Researcher: A small helical protein offers a binder an awkward surface, with greasy side chains that favor burial lying among charged ones that need water or a polar partner. How can an antibody suit both? Our target is a helix-turn-helix domain-containing protein from Hymenobacter, and the binder is an Fv with heavy (HC) and light (LC) chains, each numbered sequentially.

Target: MPEIASEISKQRLRLGLTQQETADLSNVSVRLLRELEAGRANPGLRQLKKIADTLNLTLLLVPKTDEATGS

Starting design: VH: QVQLQQSGGGSVKPGGSLKLSCSASGFDEDGPFMSWVRQTPEKRLEWVASMIGITFGFYPDTVKGRFTISRDTVKNIVYLQMSSLRSEDTAMYYCVRPEDEGPYWGQGTTVTVSS VL: DVLLTQTPLSLPVSLGEQASISCRSSQSVDDDDDDYILEWYLQKPGQSPKLLIYKDSSYDSGVPDRFSGSGSGTDFTLKISRVEAEDLGIYYCFQRSPFHRTFGGGTKLEIK

Predicted complex (target, then binder):
């Protein structure tokens, strides 16, 4: 969650977008985006994907391999 | 090396039209966001268009309805279509692209609108 | 629409002196937790404008320590603690607001 919030905020600012612009283009409330970037929101996957698409981000599920336990 | 190469400027009479081009090269990926900013002969800077993705452009009231930003994602070119040009549109026009190190600016293209 | 008023329009200084440039917004840029972002640009002679101050950050973006930005609400200031020859040019404040972008009128920093 803090990692997602940080990546969303970082990408938005890199693109020069306001929170209101990002929310409007993502068809989500600016309150949701503001709370997400503050690390306080638990958005649904669809809402997160809309925000990511606006920001040209891809959501990925990556298998854990940090313990070298094999599969 | 990243670069923004501009073309399409020139002289036109009031009421005329021009289409500016901004070709991007050397960027890691196509960015979804591009802008046009102009600098008047008096050295004032004015934002005139921004585009997000391929379909959403937005503009200040001074040019809304007369200017249209668009892009060709295959060629990686952003355009500014200008119509109903007025003498106050005379300026150096820059395309601007956000990047990690800050915005990159094209070299500028001069547009002159005079009788 | 937000208007940005810069003062002074021309600022003659001696090398090594402090310079201070003011930018006043017609509307508050902090009127909630919203997206008013103020930036400063420098345009040196013969060049395109370049970002100098991003948001209110005053360090670690390749910008010399002698530059600092401050302010809130409607009043913002760029300070140069010791002007060097490479600092000469035109300074612009710039604001991002929802679906709008606004430049100040510019302040020319020049040698006295």
């Amino acid at each position: 969650m803090p990692e997602i919030a940080s990546e969303i905020s970082k990408q938005r600012l890199r693109l020069g977008l306001t929170q209101q612009e990002t929310a409007d283009l993502s068809n989500v409330s600016v309150r949701l985006l503001r709370e997400l970037e503050a690390g306080r929101a638990n958005p649904g996957l669809r809402q997160l994907k809309k925000i990511a698409d606006t920001l040209n981000l891809t959501l990925l599920l990556v298998p854990k391999t940090d313990e070298a336990t094999g599969s | 090396q990243v670069q923004l190469q501009q073309s399409g400027g020139g002289s036109v009479k009031p009421g005329g039209s021009l289409k500016l081009s901004c070709s991007a090269s050397g960027f890691d990926e196509d960015g979804p966001f591009m802008s046009w900013v102009r600098q008047t002969p008096e050295k004032r800077l004015e934002w005139v268009a921004s585009m997000i993705g391929i379909t959403f452009g937005f503009y200040p009231d001074t040019v809304k309805g007369r200017f249209t930003i668009s892009r060709d994602t295959v060629k990686n070119i952003v355009y500014l279509q200008m119509s109903s040009l007025r003498s106050e549109d005379t300026a150096m026009y820059y395309c601007v692209r956000p990047e990690d190190e800050g915005p990159y600016w094209g070299q500028g293209t001069t547009v002159t609108v005079s009788s | 629409d937000v208007l940005l008023t810069q003062t002074p329009l021309s600022l003659p200084v001696s090398l090594g002196e402090q310079a201070s440039i003011s930018c006043r917004s017609s509307q508050s840029v902090d009127d909630d937790d919203d997206d008013y972002i103020l930036e400063w640009y420098l345009q040196k002679p013969g060049q395109s404008p370049k970002l100098l101050i991003y948001k209110d950050s005053s360090y670690d973006s390749g910008v010399p320590d002698r530059f600092s930005g401050s302010g809130s609400g409607t009043d913002f200031t760029l300070k140069i603690s010791r002007v060097e020859a490479e600092d000469l040019g035109i300074y612009y404040c710039f604001q991002r607001s929802p679906f709008h972008r606004t430049f100040g009128g510019g302040t020319k920093l020049e040698i006295k």

Modeller: All the structures and binding effects we discuss come from computation, not from measurement. The starting antibody, our first working design, has no reliably placed binding mode.

Researcher: What happens with HC Phe33 to Met in CDR-H1 and HC Phe58 to Leu in CDR-H2?

Modeller: Predicted binding is reduced. Both substitutions trade an aromatic ring for a more flexible hydrophobic chain, but neither design docks convincingly, so I cannot point to a lost contact.

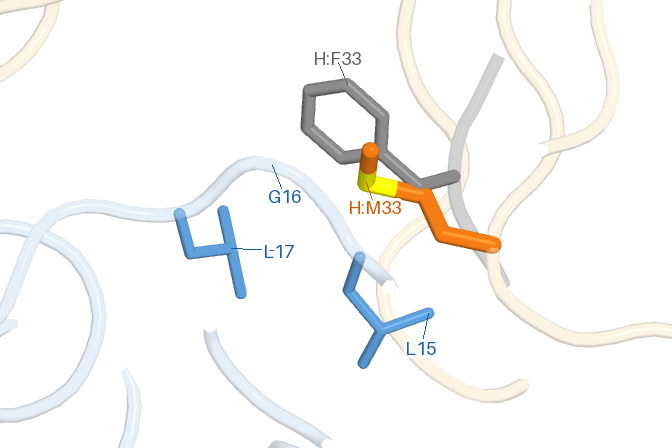
HC Phe33 to Met near target Leu15, Gly16 and Leu17, with the old side chain gray, the new one orange and target residues blue. The close-ups each come from a single predicted structure, whose polar contacts are dashed; the discussion ignores those that don't recur across predictions.

Researcher: And LC Asp33 to Asn and Asp35 to Arg in CDR-L1, with LC Arg101 to Ile in CDR-L3?

Modeller: These are predicted to be damaging. CDR-L1 becomes less acidic and CDR-L3 loses a positive charge, while the placement stays uncertain.

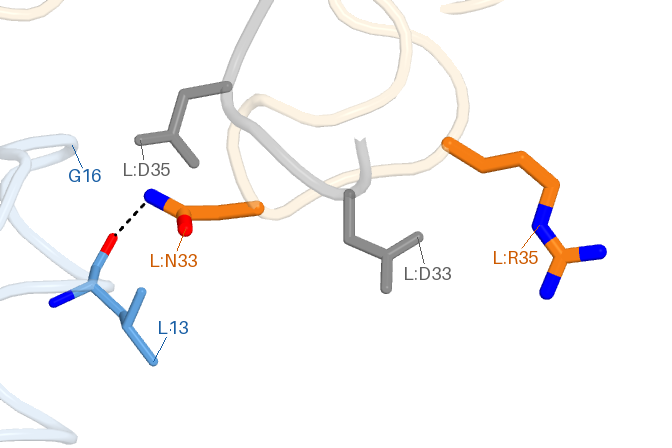
LC Asp35 to Arg and Asp33 to Asn with target Leu13 and Gly16, the old binder overlaid on the new pose.

Researcher: What about HC Phe56 to Leu in CDR-H2 with LC Asp35 to Tyr?

Modeller: That mutant has reduced predicted binding. One ring goes and another replaces a carboxylate, with no dependable interface to explain the result.

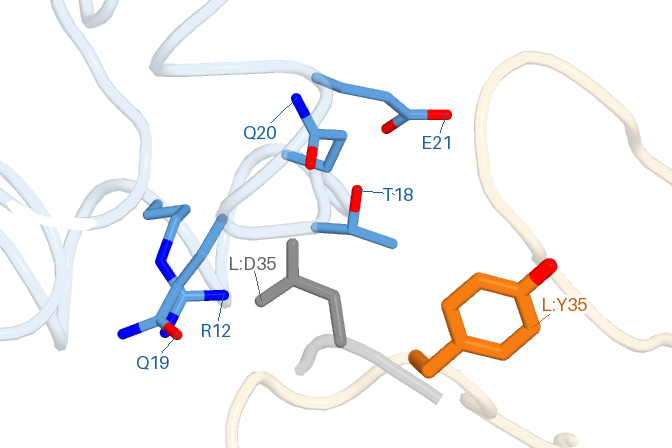
LC Asp35 to Tyr beside target Arg12, Thr18, Gln19, Gln20 and Glu21.

Researcher: Suppose we make HC Asp100 to Lys in CDR-H3 and LC Phe99 to Ser in CDR-L3?

Modeller: The pair is predicted to be damaging. It reverses a charge and removes a large hydrophobic side chain. Either could matter, as the docking remains unresolved.

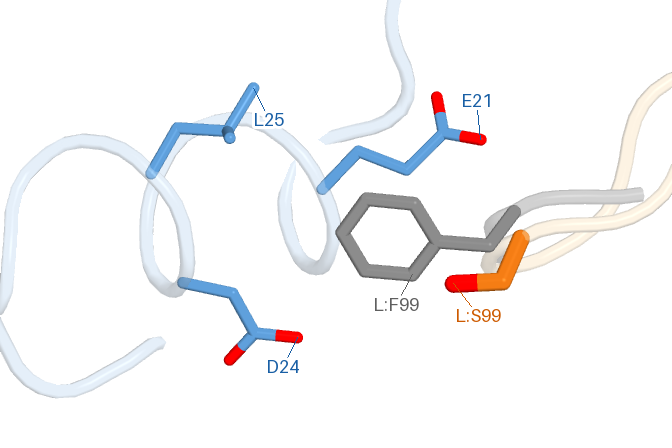
LC Phe99 to Ser near target Glu21, Asp24 and Leu25.

Researcher: How do HC Asp30 to Glu, Phe56 to Leu and Pro98 to Val fare, one in each heavy-chain loop?

Modeller: Predicted binding is reduced. Losing proline may loosen CDR-H3, but there are no trustworthy contacts to support that inference.

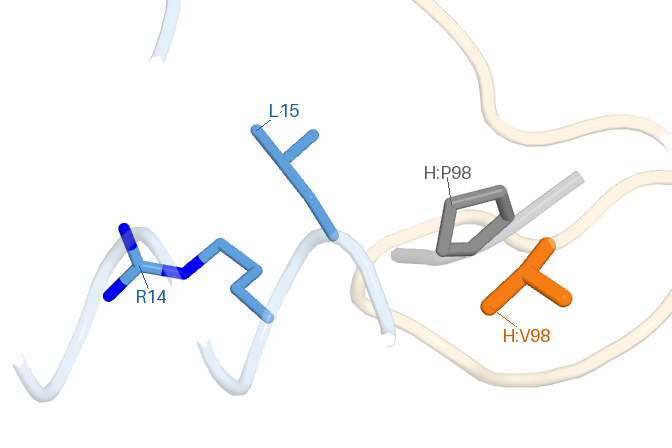
HC Pro98 to Val beside target Arg14 and Leu15.

Researcher: What if HC Pro32 to Tyr joins HC Phe33 to Met and Phe58 to Leu?

Modeller: This too is predicted to be damaging. A bulky tyrosine in CDR-H1 does not rescue the earlier pair or settle the pose.

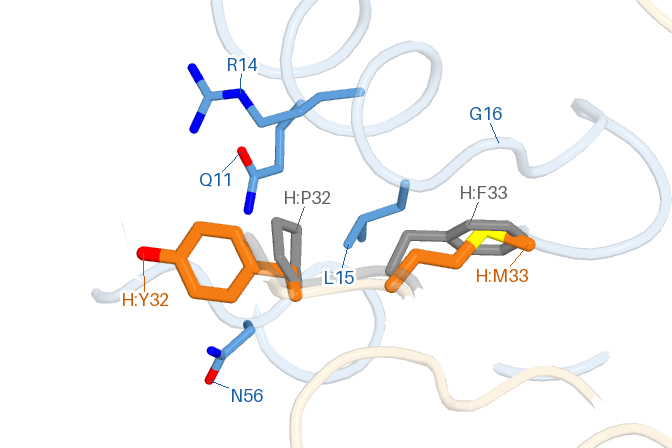
HC Pro32 to Tyr and Phe33 to Met with target Arg14, Leu15 and Gly16, the old binder overlaid on the new pose.

Researcher: And HC Ile54 to Glu and Phe56 to Leu, with LC Arg96 to Lys?

Modeller: They are predicted to be tolerated, with binding about unchanged. CDR-H2 becomes more polar and CDR-L3 keeps its charge. With both poses uncertain, this says little about what those positions accept, and the substitutions are not kept.

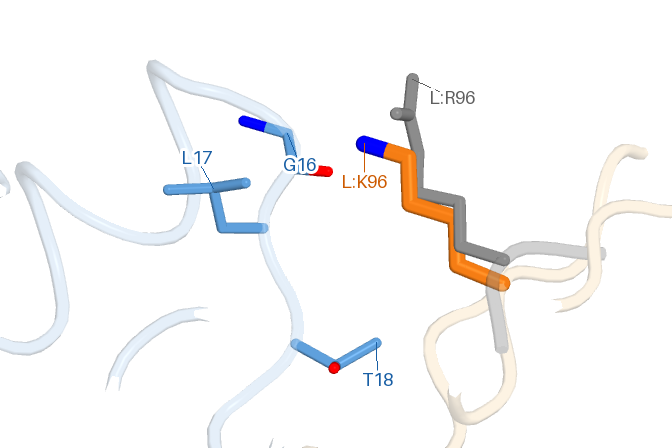
LC Arg96 to Lys near target Gly16, Leu17 and Thr18.

Researcher: What about LC Arg96 to Lys with LC Pro98 to Gly and HC Gly57 to Pro?

Modeller: Here predicted binding is reduced. Glycine frees a backbone and proline restricts it, so CDR-L3 and CDR-H2 could both change shape. No clear binding mode emerges.

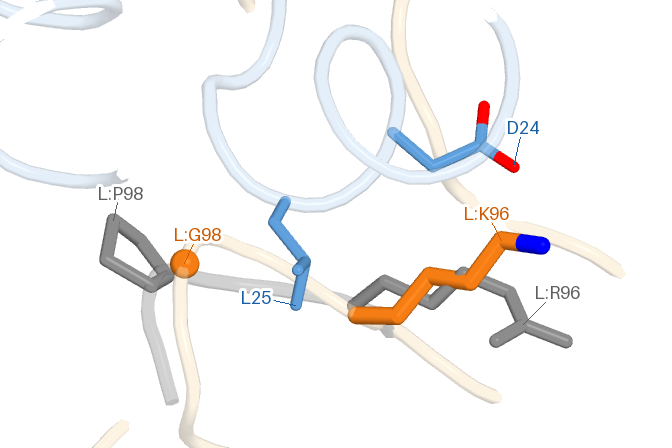
LC Arg96 to Lys and Pro98 to Gly with target Asp24 and Leu25, the old binder overlaid on the new pose.

Researcher: How about HC Pro32 to Ser, HC Phe58 to Gly and LC Asp35 to Asn?

Modeller: The combination is predicted to be damaging. It gives up rigidity, hydrophobic surface and a charge, and the undecided docking cannot tell us which matters.

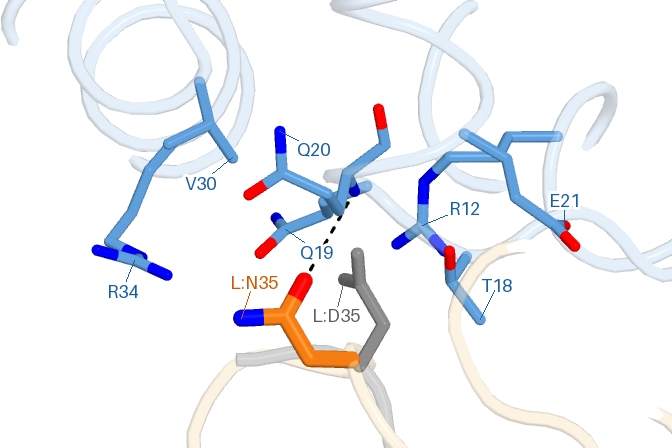
LC Asp35 to Asn with target Arg12, Thr18, Gln19, Gln20 and Glu21.

Researcher: Take LC Ile37 to Val, Lys55 to Trp and Phe99 to Asn, one in each light-chain loop.

Modeller: Predicted binding is reduced. Two hydrophobic side chains shrink and CDR-L2 gains a large ring, again without a credible pose. The starting antibody remains the working design.

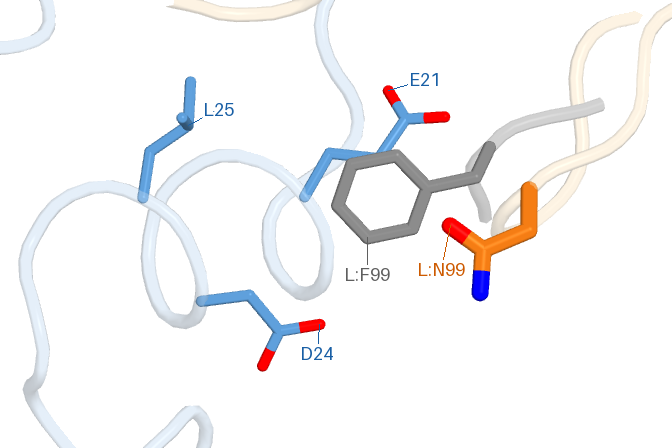
LC Phe99 to Asn near target Glu21, Asp24 and Leu25.

Researcher: What do LC Asp33 to Tyr and Phe99 to Tyr do?

Modeller: They are predicted to be advantageous, and this mutant becomes the working design. A defined interface now appears. LC Tyr33 rests against target Arg34. LC Tyr99 lies against target Glu21, hydrogen-bonds to it through the binder's backbone, and also hydrogen-bonds to target Asp24. Tyrosine keeps the ring of phenylalanine and adds a hydroxyl, which plausibly suits this acidic patch, though the two substitutions share the credit.

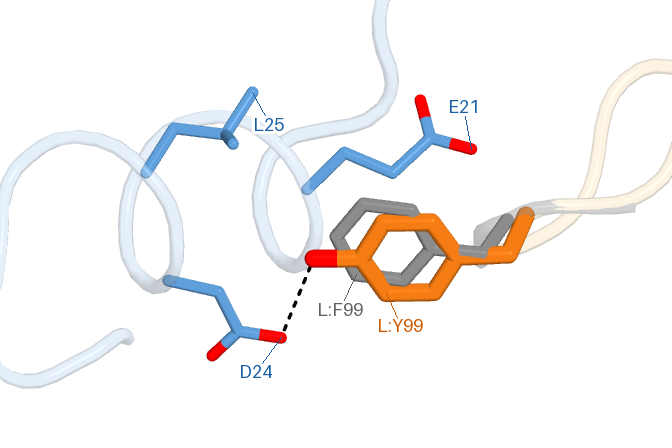
LC Phe99 to Tyr beside target Glu21, Asp24 and Leu25.

Researcher: And LC Asp31 to Glu alone, in CDR-L1?

Modeller: Predicted binding is improved, so it is carried forward. The side chain gains a methylene and keeps its charge. Neither version touches the target consistently, so the contacts do not explain the gain.

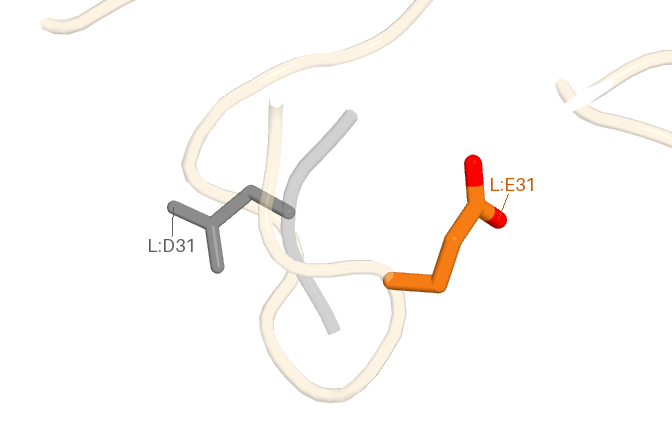
LC Asp31 to Glu, with no target residue near enough to draw.

Researcher: What about HC Pro98 to Ser with LC Ile37 to Val and Ser97 to Gly?

Modeller: These are predicted to be severely damaging and are dropped. LC Ile37 sits against target Leu13, and the shorter valine loses that contact. HC Ser98 still meets target Leu15, as the proline does, and LC position 97 only grazes target Thr18 and Glu21 either way. CDR-L1 also shifts: LC Asp34 lets go of target Arg12 and Gln19, while LC Asp35 takes up Thr18 and Gln19. Lost hydrophobic packing and looser loops are plausible causes, but neither is isolated.

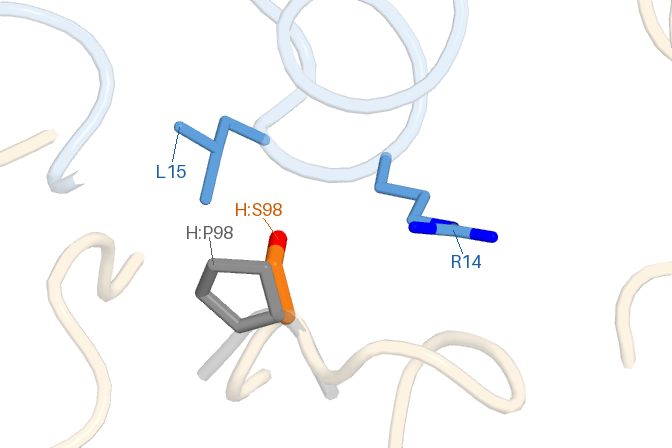
HC Pro98 to Ser beside target Arg14 and Leu15.

Researcher: How do HC Ile52 to Phe and Gly53 to Arg, in CDR-H2, fare with LC Tyr33 to Ile?

Modeller: Predicted binding is improved, and all three enter the working design. HC Phe52 keeps the isoleucine's contacts with target Leu17 and Leu25 and extends to Thr54. HC Gly53 has no lasting contact, whereas arginine lies along target Thr54 and hydrogen-bonds to the target's Asp53 and Thr54 backbone and to Asn56. Arginine's donors suit the carbonyls exposed at a helix end.

LC Ile33 only brushes target Arg34, so the tyrosine's packing there seems dispensable. LC Asp34 loses its hold on target Gln19 and its salt bridge to Arg12, as LC Asp35 engages Thr18 and Gln19. A similar shift occurs in the previous mutant, so it probably decides neither outcome. CDR-H2 is the likelier source of the gain, though that is an inference.

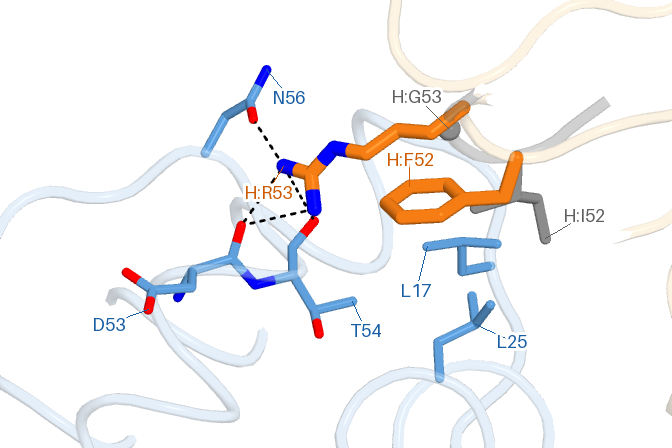
HC Ile52 to Phe and Gly53 to Arg with target Leu17, Leu25, Asp53, Thr54 and Asn56.

Researcher: And HC Glu101 to Phe in CDR-H3 with LC Pro98 to Asp?

Modeller: Predicted binding is sharply reduced, so neither is kept. HC position 101 stays clear of steady contact in both forms. LC Asp98 retains the proline's contact with target Gln20 and adds a hydrogen bond to Thr18. However, LC Asp34 comes close to the like-charged target Glu37, and LC Asp35 trades its hydrogen bond to the target's Gln20 backbone for a salt bridge with Arg12. Repulsion and lost loop rigidity may outweigh the new bonds, though the phenylalanine could also contribute.

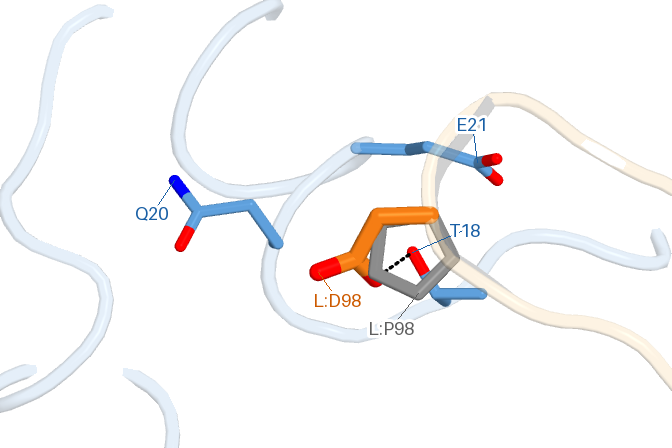
LC Pro98 to Asp beside target Thr18, Gln20 and Glu21.

Researcher: Which design comes out best overall?

Modeller: The one carrying HC Phe52 and Arg53 with LC Glu31, Ile33 and Tyr99. Its predicted binding is greatly improved over the start, with moderate confidence in the interface.

Final design: VH: QVQLQQSGGGSVKPGGSLKLSCSASGFDEDGPFMSWVRQTPEKRLEWVASMFRITFGFYPDTVKGRFTISRDTVKNIVYLQMSSLRSEDTAMYYCVRPEDEGPYWGQGTTVTVSS VL: DVLLTQTPLSLPVSLGEQASISCRSSQSVDEDIDDYILEWYLQKPGQSPKLLIYKDSSYDSGVPDRFSGSGSGTDFTLKISRVEAEDLGIYYCFQRSPYHRTFGGGTKLEIK

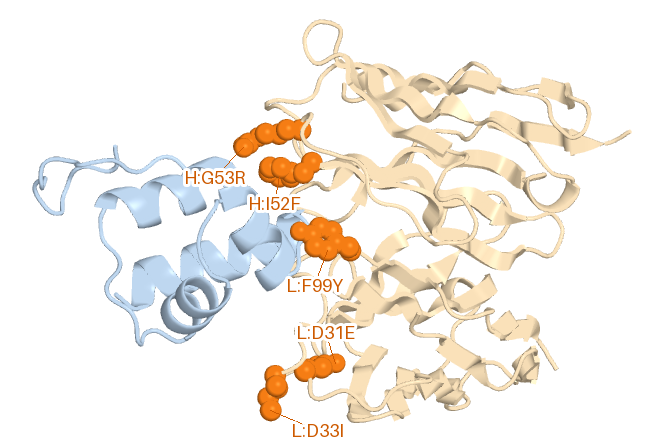
The final complex, with the target pale blue, the binder pale orange and side chains that differ from the start as orange spheres.

Researcher: So what does this target want from a binder?

Modeller: The predictions favor hydrophobic cover for its leucines: LC Ile37 and framework Tyr54 on Leu13, HC Pro32 and Pro98 on Leu15, HC Phe33 and Phe52 on Leu17, and that same Phe52 on Leu25.

Around these, they favor matched polar partners. HC Asp100 pairs with target Arg14, LC Arg101 with Glu21, and LC Tyr99 with Glu21 and Asp24. The target's backbone offers further hydrogen bonds, at Gly16 to LC Arg96 and Arg101, at Gln19 and Gln20 to LC Asp35, and at Asp53 and Thr54 to HC Arg53.

They disfavor shortening LC Ile37, replacing the proline at position 98 of either chain, and bringing acidic residues near target Glu37. Each of those warnings comes from mutants with several substitutions, so the individual effects remain uncertain.